# Interface edits in a nanobody against a Synechococcus T5 Orf172 domain protein

The nanobody covered a largely helical surface, with adjoining strands and loops, where charged side chains surrounded a few hydrophobic ones. This surface belonged to a bacteriophage T5 Orf172 DNA-binding domain-containing protein from Synechococcus, and the sequence used may represent one domain of it.

Target sequence: MDLNGILLSPQLIKDHLQELMKPGKPYKREELIDLVKERHLQAGGILAQASIISQFKKGLQMMKNNGDIENPLPRYWRIPPNELIEEPAEHEDEPVKEPAEPKVELTVGDGAEKVYGWYYPAYRKLSISEGKNRFPIKVGCTTRNAEQRVQESCGTAPEQPVLGFVAHVDESAIWERFIHSSLTLDGWKRYNSNGNEWFDTSLEELHKIVSLKLAEIERAKKARIADSPPSDNDG

Starting nanobody: QVQLVESGGGLVQAGGSLRLSCAASGFTYPPNFMAWYRQAPGKEREWVAAIDSFLNITKYADSVKGRFTISRDNAKNTVYLQMNSLKPEDTAVYYCYVSSLGEYWGQGTQVTVSA

A model of the two together, with the target as the first chain:
């Protein structure tokens, strides 16, 4: 197919994915982005000035809405298998599953880094027994796997920690400071705890803090884009 | 808009039973933590029972343990409080509480237990 000079668009992303993806095989979004870019450029197409990630998300959502693609695991995408009926004697009863990331109670955002909240179940259960949904939660950030960082942080505690909240953000250290400051100003910081990152909060409060600020950031980005004048004057 | 609608209150004789309901709507995510509180005239609001659907736990204040049962219908986002063996000291306005993207309180339903 000759795409001479045609900009990559969500519809073209869909078309490329249908040609590239093998039914039944899961792919990471980043892998698909690279494959689509390569295929589009090789066909003579050009890439848009706008973020390819945004257009890619639109293309994936279009396909998902139509039933053409599924999201079987976080950040993994798959064209539904189009299996023919196999010989009766060789049917698989159960699929072989890869180990999954632990389920996190609340998540938000789509950035490359993470801010997370983790806790010890005993403290949460105690708070519930007092009619409360606030309990000691440690708020940290990482550019890597949040579950691994929680395990590294828990020390020799007699109970396994639970990762309860993950925000996927860019600039996770700034986001961590924002959350810490917000909770501290509201009076929820714990003093005399191990470290300065423990707060008497809820998973829902953490989600709210991040969600509201993400919405503010998106609104501000739209305002800056709307205020970007054309570079040329009428001559 | 988030709404909590309580129902099921009323007048009952000591030893009787009532079942309170609280229908929750307007949440972006189904809330995991739901609870009942109560407030008798001239007293501070006190916790009665809580349910956490993620942990699959129920908890009760000592004063109601064994007599009250909290439960939830996740499909309807409705929490229930089954109150058995009611005593005059259970007389109060009962409030539904939901913790989600905020803290939300119902308007309350009156429970009156006569001697």
């Amino acid at each position: 197919m000759d795409l001479n000079g045609i900009l990559l668009s969500p519809q073209l992303i869909k078309d490329h994915l249908q040609e590239l993806m093998k039914p039944g095989k899961p792919y990471k979004r980043e892998e698909l982005i690279d494959l689509v870019k390569e295929r589009h450029l090789q066909a003579g197409g050009i890439l848009a000035q706008a973020s390819i990630i945004s257009q890619f998300k639109k293309g994936l959502q279009m396909m998902k809405n139509n039933g053409d693609i599924e999201n079987p695991l976080p950040r993994y995408w798959r064209i539904p298998p189009n299996e023919l009926i196999e010989e009766p004697a060789e049917h698989e009863d159960e699929p072989v599953k890869e180990p999954a990331e632990p389920k996190v109670e609340l998540t938000v955002g789509d950035g490359a880094e993470k801010v997370y909240g983790w806790y010890y179940p005993a403290y949460r259960k105690l708070s519930i027994s007092e009619g409360k949904n606030r309990f000691p939660i440690k708020v940290g950030c990482t550019t890597r796997n949040a579950e691994q960082r929680v395990q590294e942080s828990c020390g020799t505690a007699p109970e396994q920690p639970v990762l309860g909240f993950v925000a996927h953000v860019d600039e996770s250290a700034i986001w961590e400071r924002f959350i810490h400051s917000s909770l501290t100003l509201d009076g929820w910081k714990r003093y005399n705890s191990n470290g300065n990152e423990w707060f008497d909060t809820s998973l829902e409060e953490l989600h709210k803090i991040v969600s509201l600020k993400l919405a503010e950031i998106e609104r501000a980005k739209k305002a800056r884009i709307a205020d970007s004048p054309p570079s040329d004057n009428d001559g | 808009q988030v709404q909590l609608v309580e129902s099921g209150g009323g007048l009952v004789q000591a030893g009787g039973s009532l079942r309170l309901s609280c229908a929750a709507s307007g949440f972006t995510y189904p809330p995991n933590f739901m609870a009942w509180y109560r407030q008798a005239p001239g007293k501070e609001r006190e916790w009665v029972a809580a349910i956490d659907s993620f942990l699959n736990i129920t908890k009760y204040a000592d004063s109601v343990k064994g007599r009250f049962t909290i439960s939830r219908d996740n499909a309807k986002n409705t929490v229930y409080l089954q109150m058995n063996s009611l005593k005059p000291e259970d007389t109060a306005v009962y409030y539904c509480y939901v913790s989600s993207l905020g803290e939300y309180w119902g308007q309350g339903t009156q429970v009156t237990v006569s001697a």

All structures and binding outcomes described here came from computation, not experiment. Residues were numbered sequentially along each chain, not by an antibody scheme. Each variant was built on and compared with the baseline, the best design up to that point.

## Variant 1: K59Q

K59Q, in CDR2, was expected to reduce affinity. The lysine had rested against target I128 and S129. Glutamine is shorter and uncharged, but the variant could not be placed reliably, leaving the cause unclear.

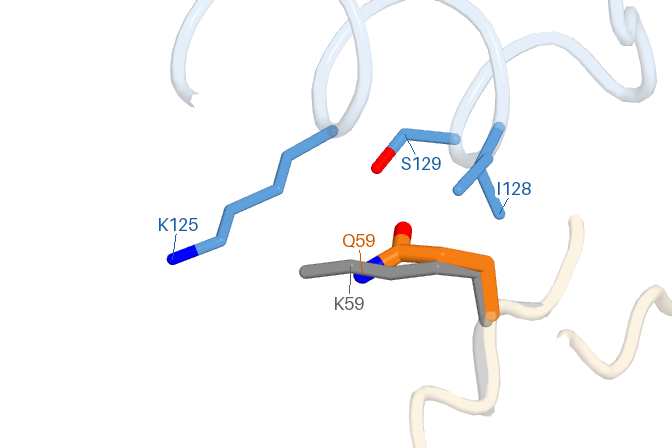
K59Q is overlaid on the earlier pose near target K125, I128 and S129, with the old side chain gray, the new one orange and target residues blue. In every panel, a dashed line is a polar contact in that particular model; the discussion ignores those that don't recur across predictions.

## Variant 2: L55F and G102R

Together, L55F in CDR2 and G102R in CDR3 were expected to reduce affinity. Binder L55 had lain against target R124, while G102 grazed target K208. An arginine there might repel that lysine, but no dependable complex emerged, and neither edit could be singled out.

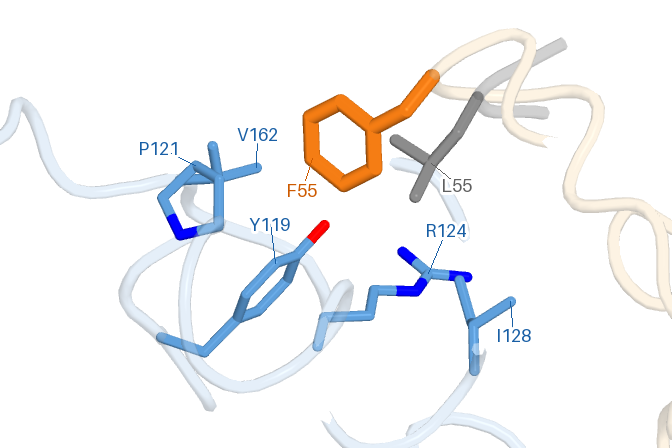
L55F is shown with target Y119, P121, R124, I128 and V162.

## Variant 3: A50T and L55F

Pairing A50T with L55F was also expected to reduce affinity. Binder A50 had just reached target I128, and L55 had contacted target R124. Both edits added bulk to CDR2 and may have crowded this helix, although the new arrangement was uncertain.

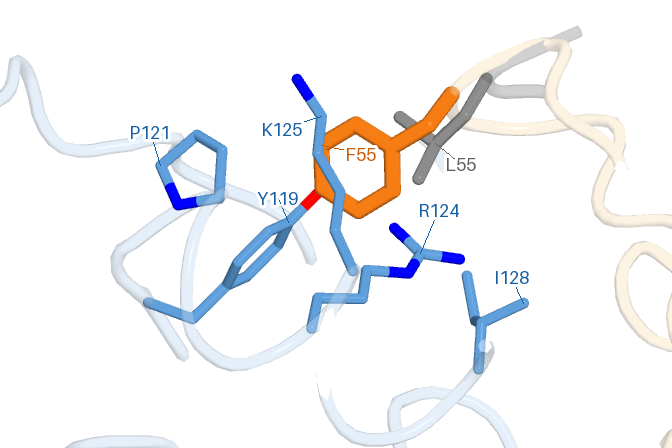
L55F is overlaid on the earlier pose near target Y119, R124, K125 and I128.

## Variant 4: D52L

The CDR2 edit D52L was expected to reduce affinity. The aspartate had formed a salt bridge with target R124 and contacted I128, while sitting near the like-charged target E105. The variant had no reliable placement, but losing the bridge plausibly outweighed any relief from repulsion.

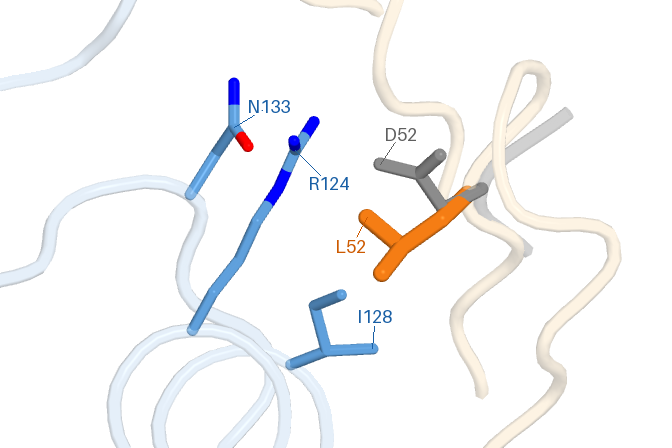
D52L is overlaid on the earlier pose near target R124, I128 and N133.

## Variant 5: S99N

In CDR3, S99N was expected to reduce affinity. The serine had sat against target N133 and hydrogen-bonded to it. Asparagine also forms hydrogen bonds but may have been too large here; its contacts could not be established.

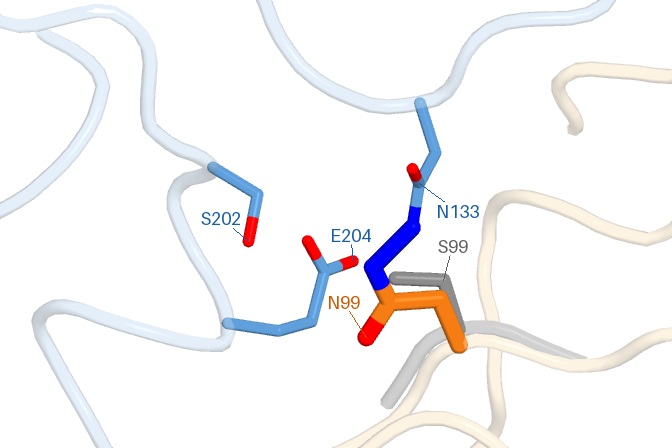
S99N is shown with target N133, S202 and E204.

## Variant 6: Y29S and F54P

Reduced affinity was expected from Y29S in CDR1 combined with F54P in CDR2. The original rings had contacted target H207 and E105, respectively. Both were removed, and proline also constrained the backbone, but without a trustworthy complex these effects remained unresolved.

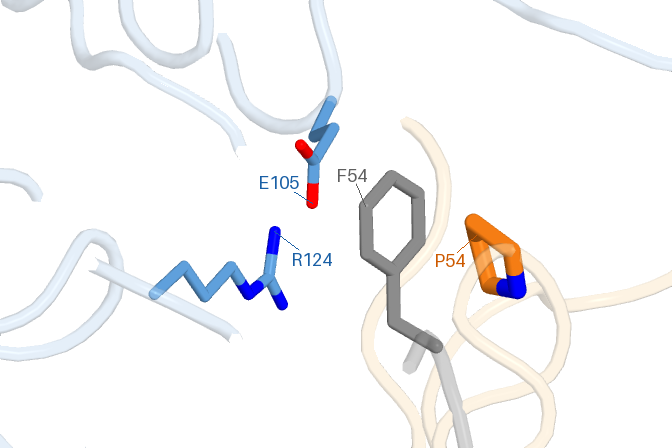
F54P is shown with target E105 and R124.

## Variant 7: S100T and G102A

The CDR3 edits S100T and G102A were expected to reduce affinity. The original residues had only brushed target E204 and K208, respectively, and the variant's position was uncertain. Such marginal contacts did not explain the cost of two added methyl groups.

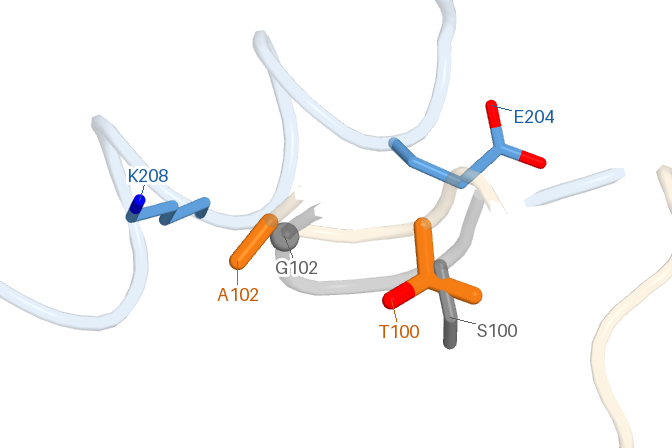
S100T and G102A are overlaid on the earlier pose near target E204 and K208.

## Variant 8: K59G

K59G was expected to enhance affinity and was carried forward. Glycine kept only a trace of the lysine's contact with target I128 and S129. Binder W47 lost its packing against S129, and two hydrogen bonds disappeared: binder Y37 to the target G131 backbone, and binder S99 to target N133.

These losses did not explain the gain. Because glutamine had also removed the charge without benefit, glycine's small size or backbone freedom seemed the likelier cause.

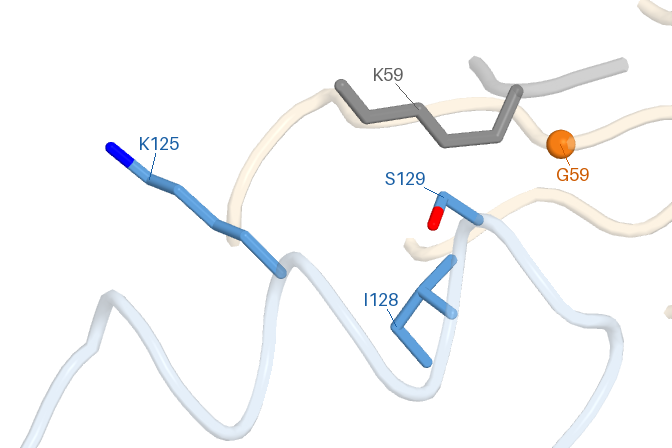
K59G is shown with target K125, I128 and S129.

## Variant 9: F33D and S99D

F33D in CDR1, together with S99D, was expected to reduce affinity sharply. Binder F33 had spanned target I128, K132 and N133, while S99 lightly touched target N133 and E204. No reliable complex was obtained. Loss of the ring, a new negative charge near E204, or both could have been responsible.

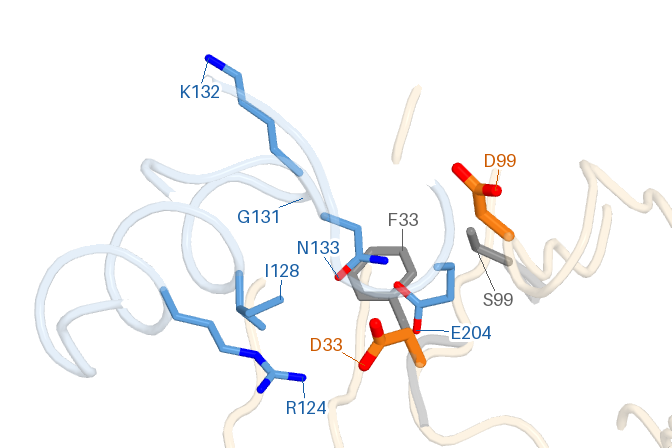
F33D and S99D are overlaid on the earlier pose near target I128, K132, N133 and E204.

## Variant 10: Y29L and F54Y

Y29L and F54Y were jointly expected to enhance affinity, and both entered the baseline. Binder L29 kept the contact with target H207 and added target L106, a natural hydrophobic partner. Binder Y54 lay against target E105, as phenylalanine had. The leucine pairing offered a plausible explanation, although neither edit was tested alone.

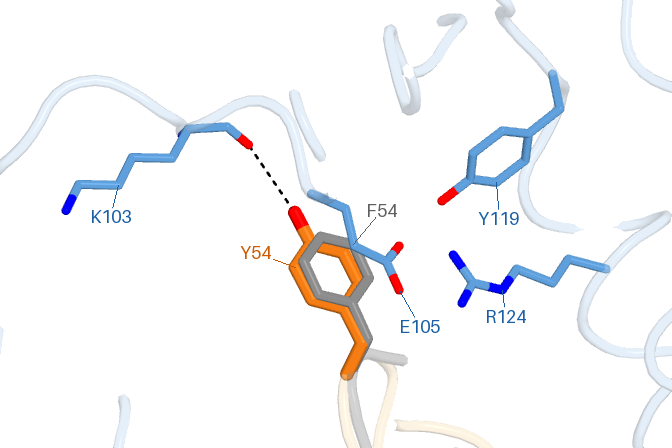
F54Y is shown with target K103, E105, Y119 and R124, with the old binder overlaid on the new pose.

## Variant 11: D52M

D52M was expected to reduce affinity greatly. The aspartate had still paired with target R124 and contacted I128, whereas methionine could not be positioned with confidence. As with leucine, a neutral hydrophobic chain apparently could not substitute for the salt bridge.

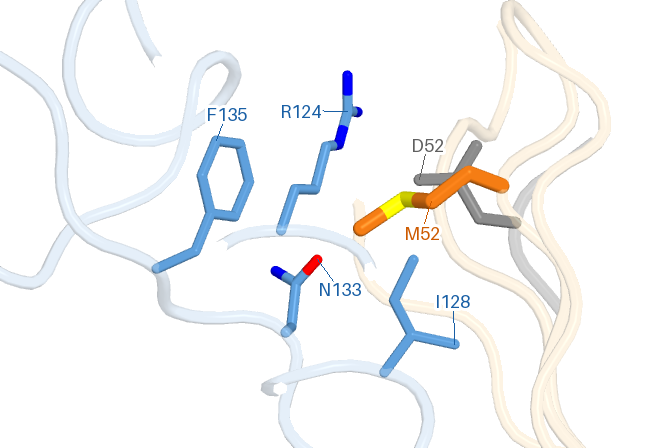
D52M is shown with target R124, I128, N133 and F135.

## Variant 12: S99G and S100W

The combination of S99G and S100W was expected to reduce affinity. Binder position 99 kept its faint contact with target N133 and also brushed E204. Tryptophan packed against target L106 and E204, where serine had only skimmed E204, but binder L29 lost its contact with L106. The large ring may therefore have displaced a useful interaction, though glycine could also have loosened CDR3.

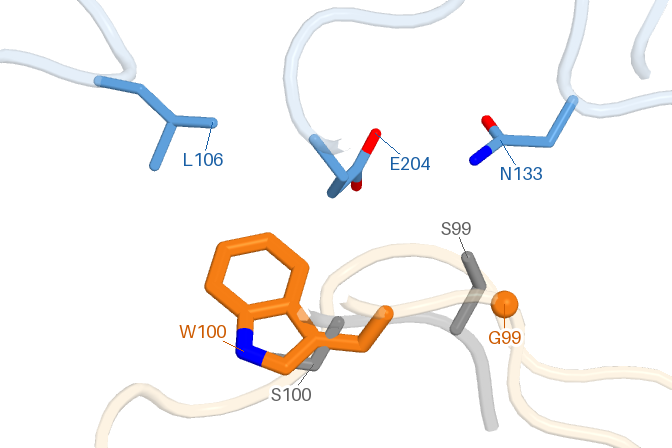
S99G and S100W are shown with target L106, N133 and E204.

## Variant 13: L55F and L101K

A large reduction in affinity was expected from L55F with the CDR3 edit L101K. Phenylalanine retained target R124 and added Y119 and V162. Binder L101, however, had packed against target H207 and K208, and lysine made only glancing contact with these and E204.

Lost packing and a positive charge beside K208 were plausible causes. Still, every variant containing L55F had fared worse, so L101K could not take sole blame.

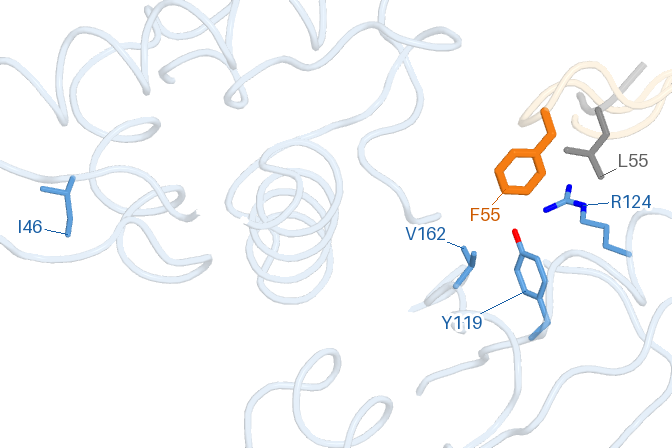
L55F is shown with target I46, Y119, R124 and V162.

## Variant 14: F33N

On its own, F33N was expected to reduce affinity substantially. The ring had covered target I128, K132 and N133, and the variant lacked a dependable placement. Consistent with the variant containing F33D, this suggested that a small polar group could not replace a broad nonpolar surface here.

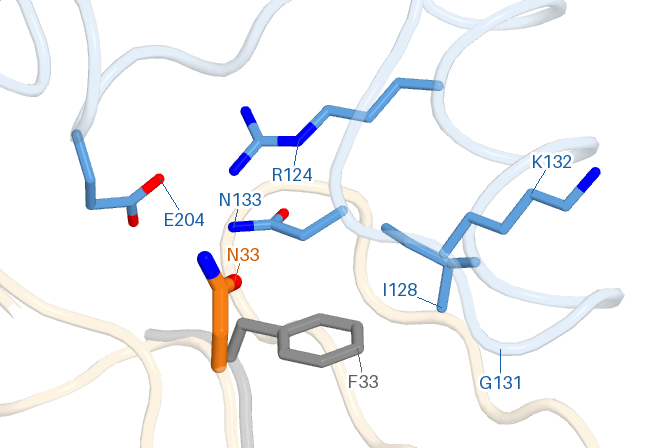
F33N is overlaid on the earlier pose near target I128, G131, K132 and N133.

## Variant 15: N32F and Y54F

N32F in CDR1, with the reversion Y54F, was expected to reduce affinity. Binder position 32 exchanged a light touch on target E105 for packing against L106 and E204, while position 54 stayed against E105. The added contacts did not account for the decline, which might have reflected shielding an acidic group from water or losing the tyrosine hydroxyl.

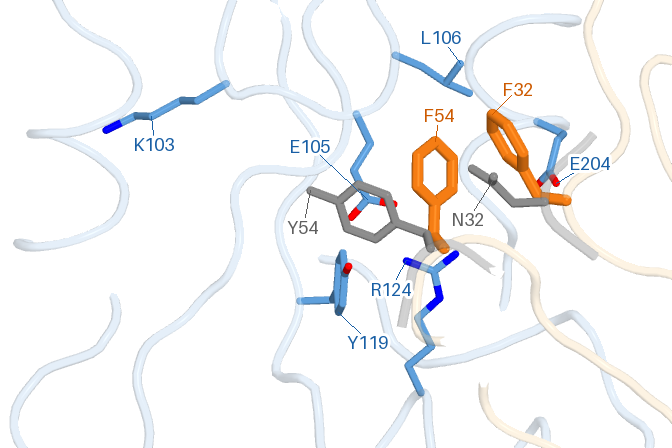
N32F and Y54F are shown with target residues including E105, L106 and E204.

## Variant 16: Y54A and I57Y

The CDR2 edits Y54A and I57Y were expected to enhance affinity, and both were kept. Alanine gave up the ring's packing against target E105, only grazing it and R124. Binder Y57 contacted target K125 and I128, as isoleucine had. Elsewhere, binder W47 regained target S129, and binder L55 gained target K125.

Tyrosine can lie along the hydrocarbon parts of lysine and isoleucine, and a smaller residue at 54 may have let CDR2 settle against the helix. The two contributions were not separated.

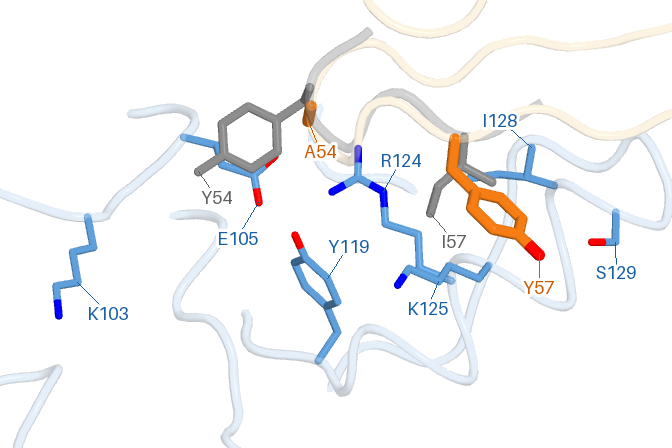
Y54A and I57Y are shown with target residues including E105, R124, K125, I128 and S129.

## Final design: Y29L, F54A, I57Y and K59G

Variant 16 was the best design overall. Its four differences from the start were together expected to enhance affinity greatly, and its interface was predicted with confidence.

Final nanobody: QVQLVESGGGLVQAGGSLRLSCAASGFTLPPNFMAWYRQAPGKEREWVAAIDSALNYTGYADSVKGRFTISRDNAKNTVYLQMNSLKPEDTAVYYCYVSSLGEYWGQGTQVTVSA

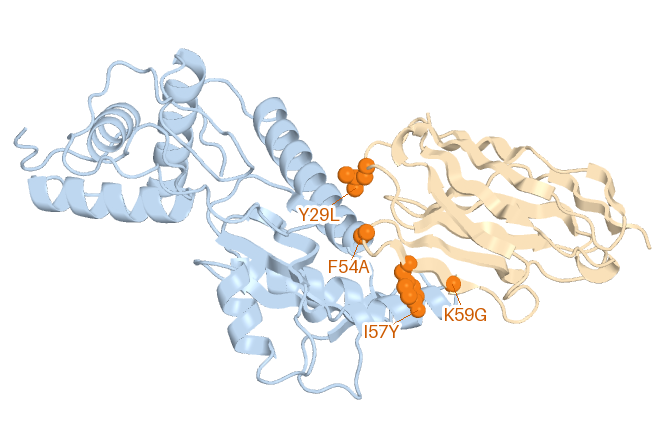
The final complex is shown with the target pale blue, the binder pale orange and side chains differing from the start as orange spheres.

The predictions favored an acidic residue at binder position 52, paired with target R124, and a broad hydrophobic ring at 33, against target K132 and N133. Single edits supported both preferences. They also favored serine over asparagine at 99, where the final design again hydrogen-bonded to target N133.

Around these anchors, the predictions favored leucines and aromatic rings. Binder L55 and Y57 covered target R124, K125 and I128, and framework W47 covered target S129 to G131. Binder L29 met target L106 and H207, while L101 packed against H207 and K208 and made a backbone hydrogen bond with K208. Glycine was preferred at binder position 59, and alanine sufficed at 54 alongside Y57.

The predictions disfavored hydrophobic replacements at binder position 52 and small polar residues at 33. Less certainly, because the edits came in pairs, they disfavored positive charge at 101 or 102 and large rings at 32, 55 or 100, even where those rings added contacts.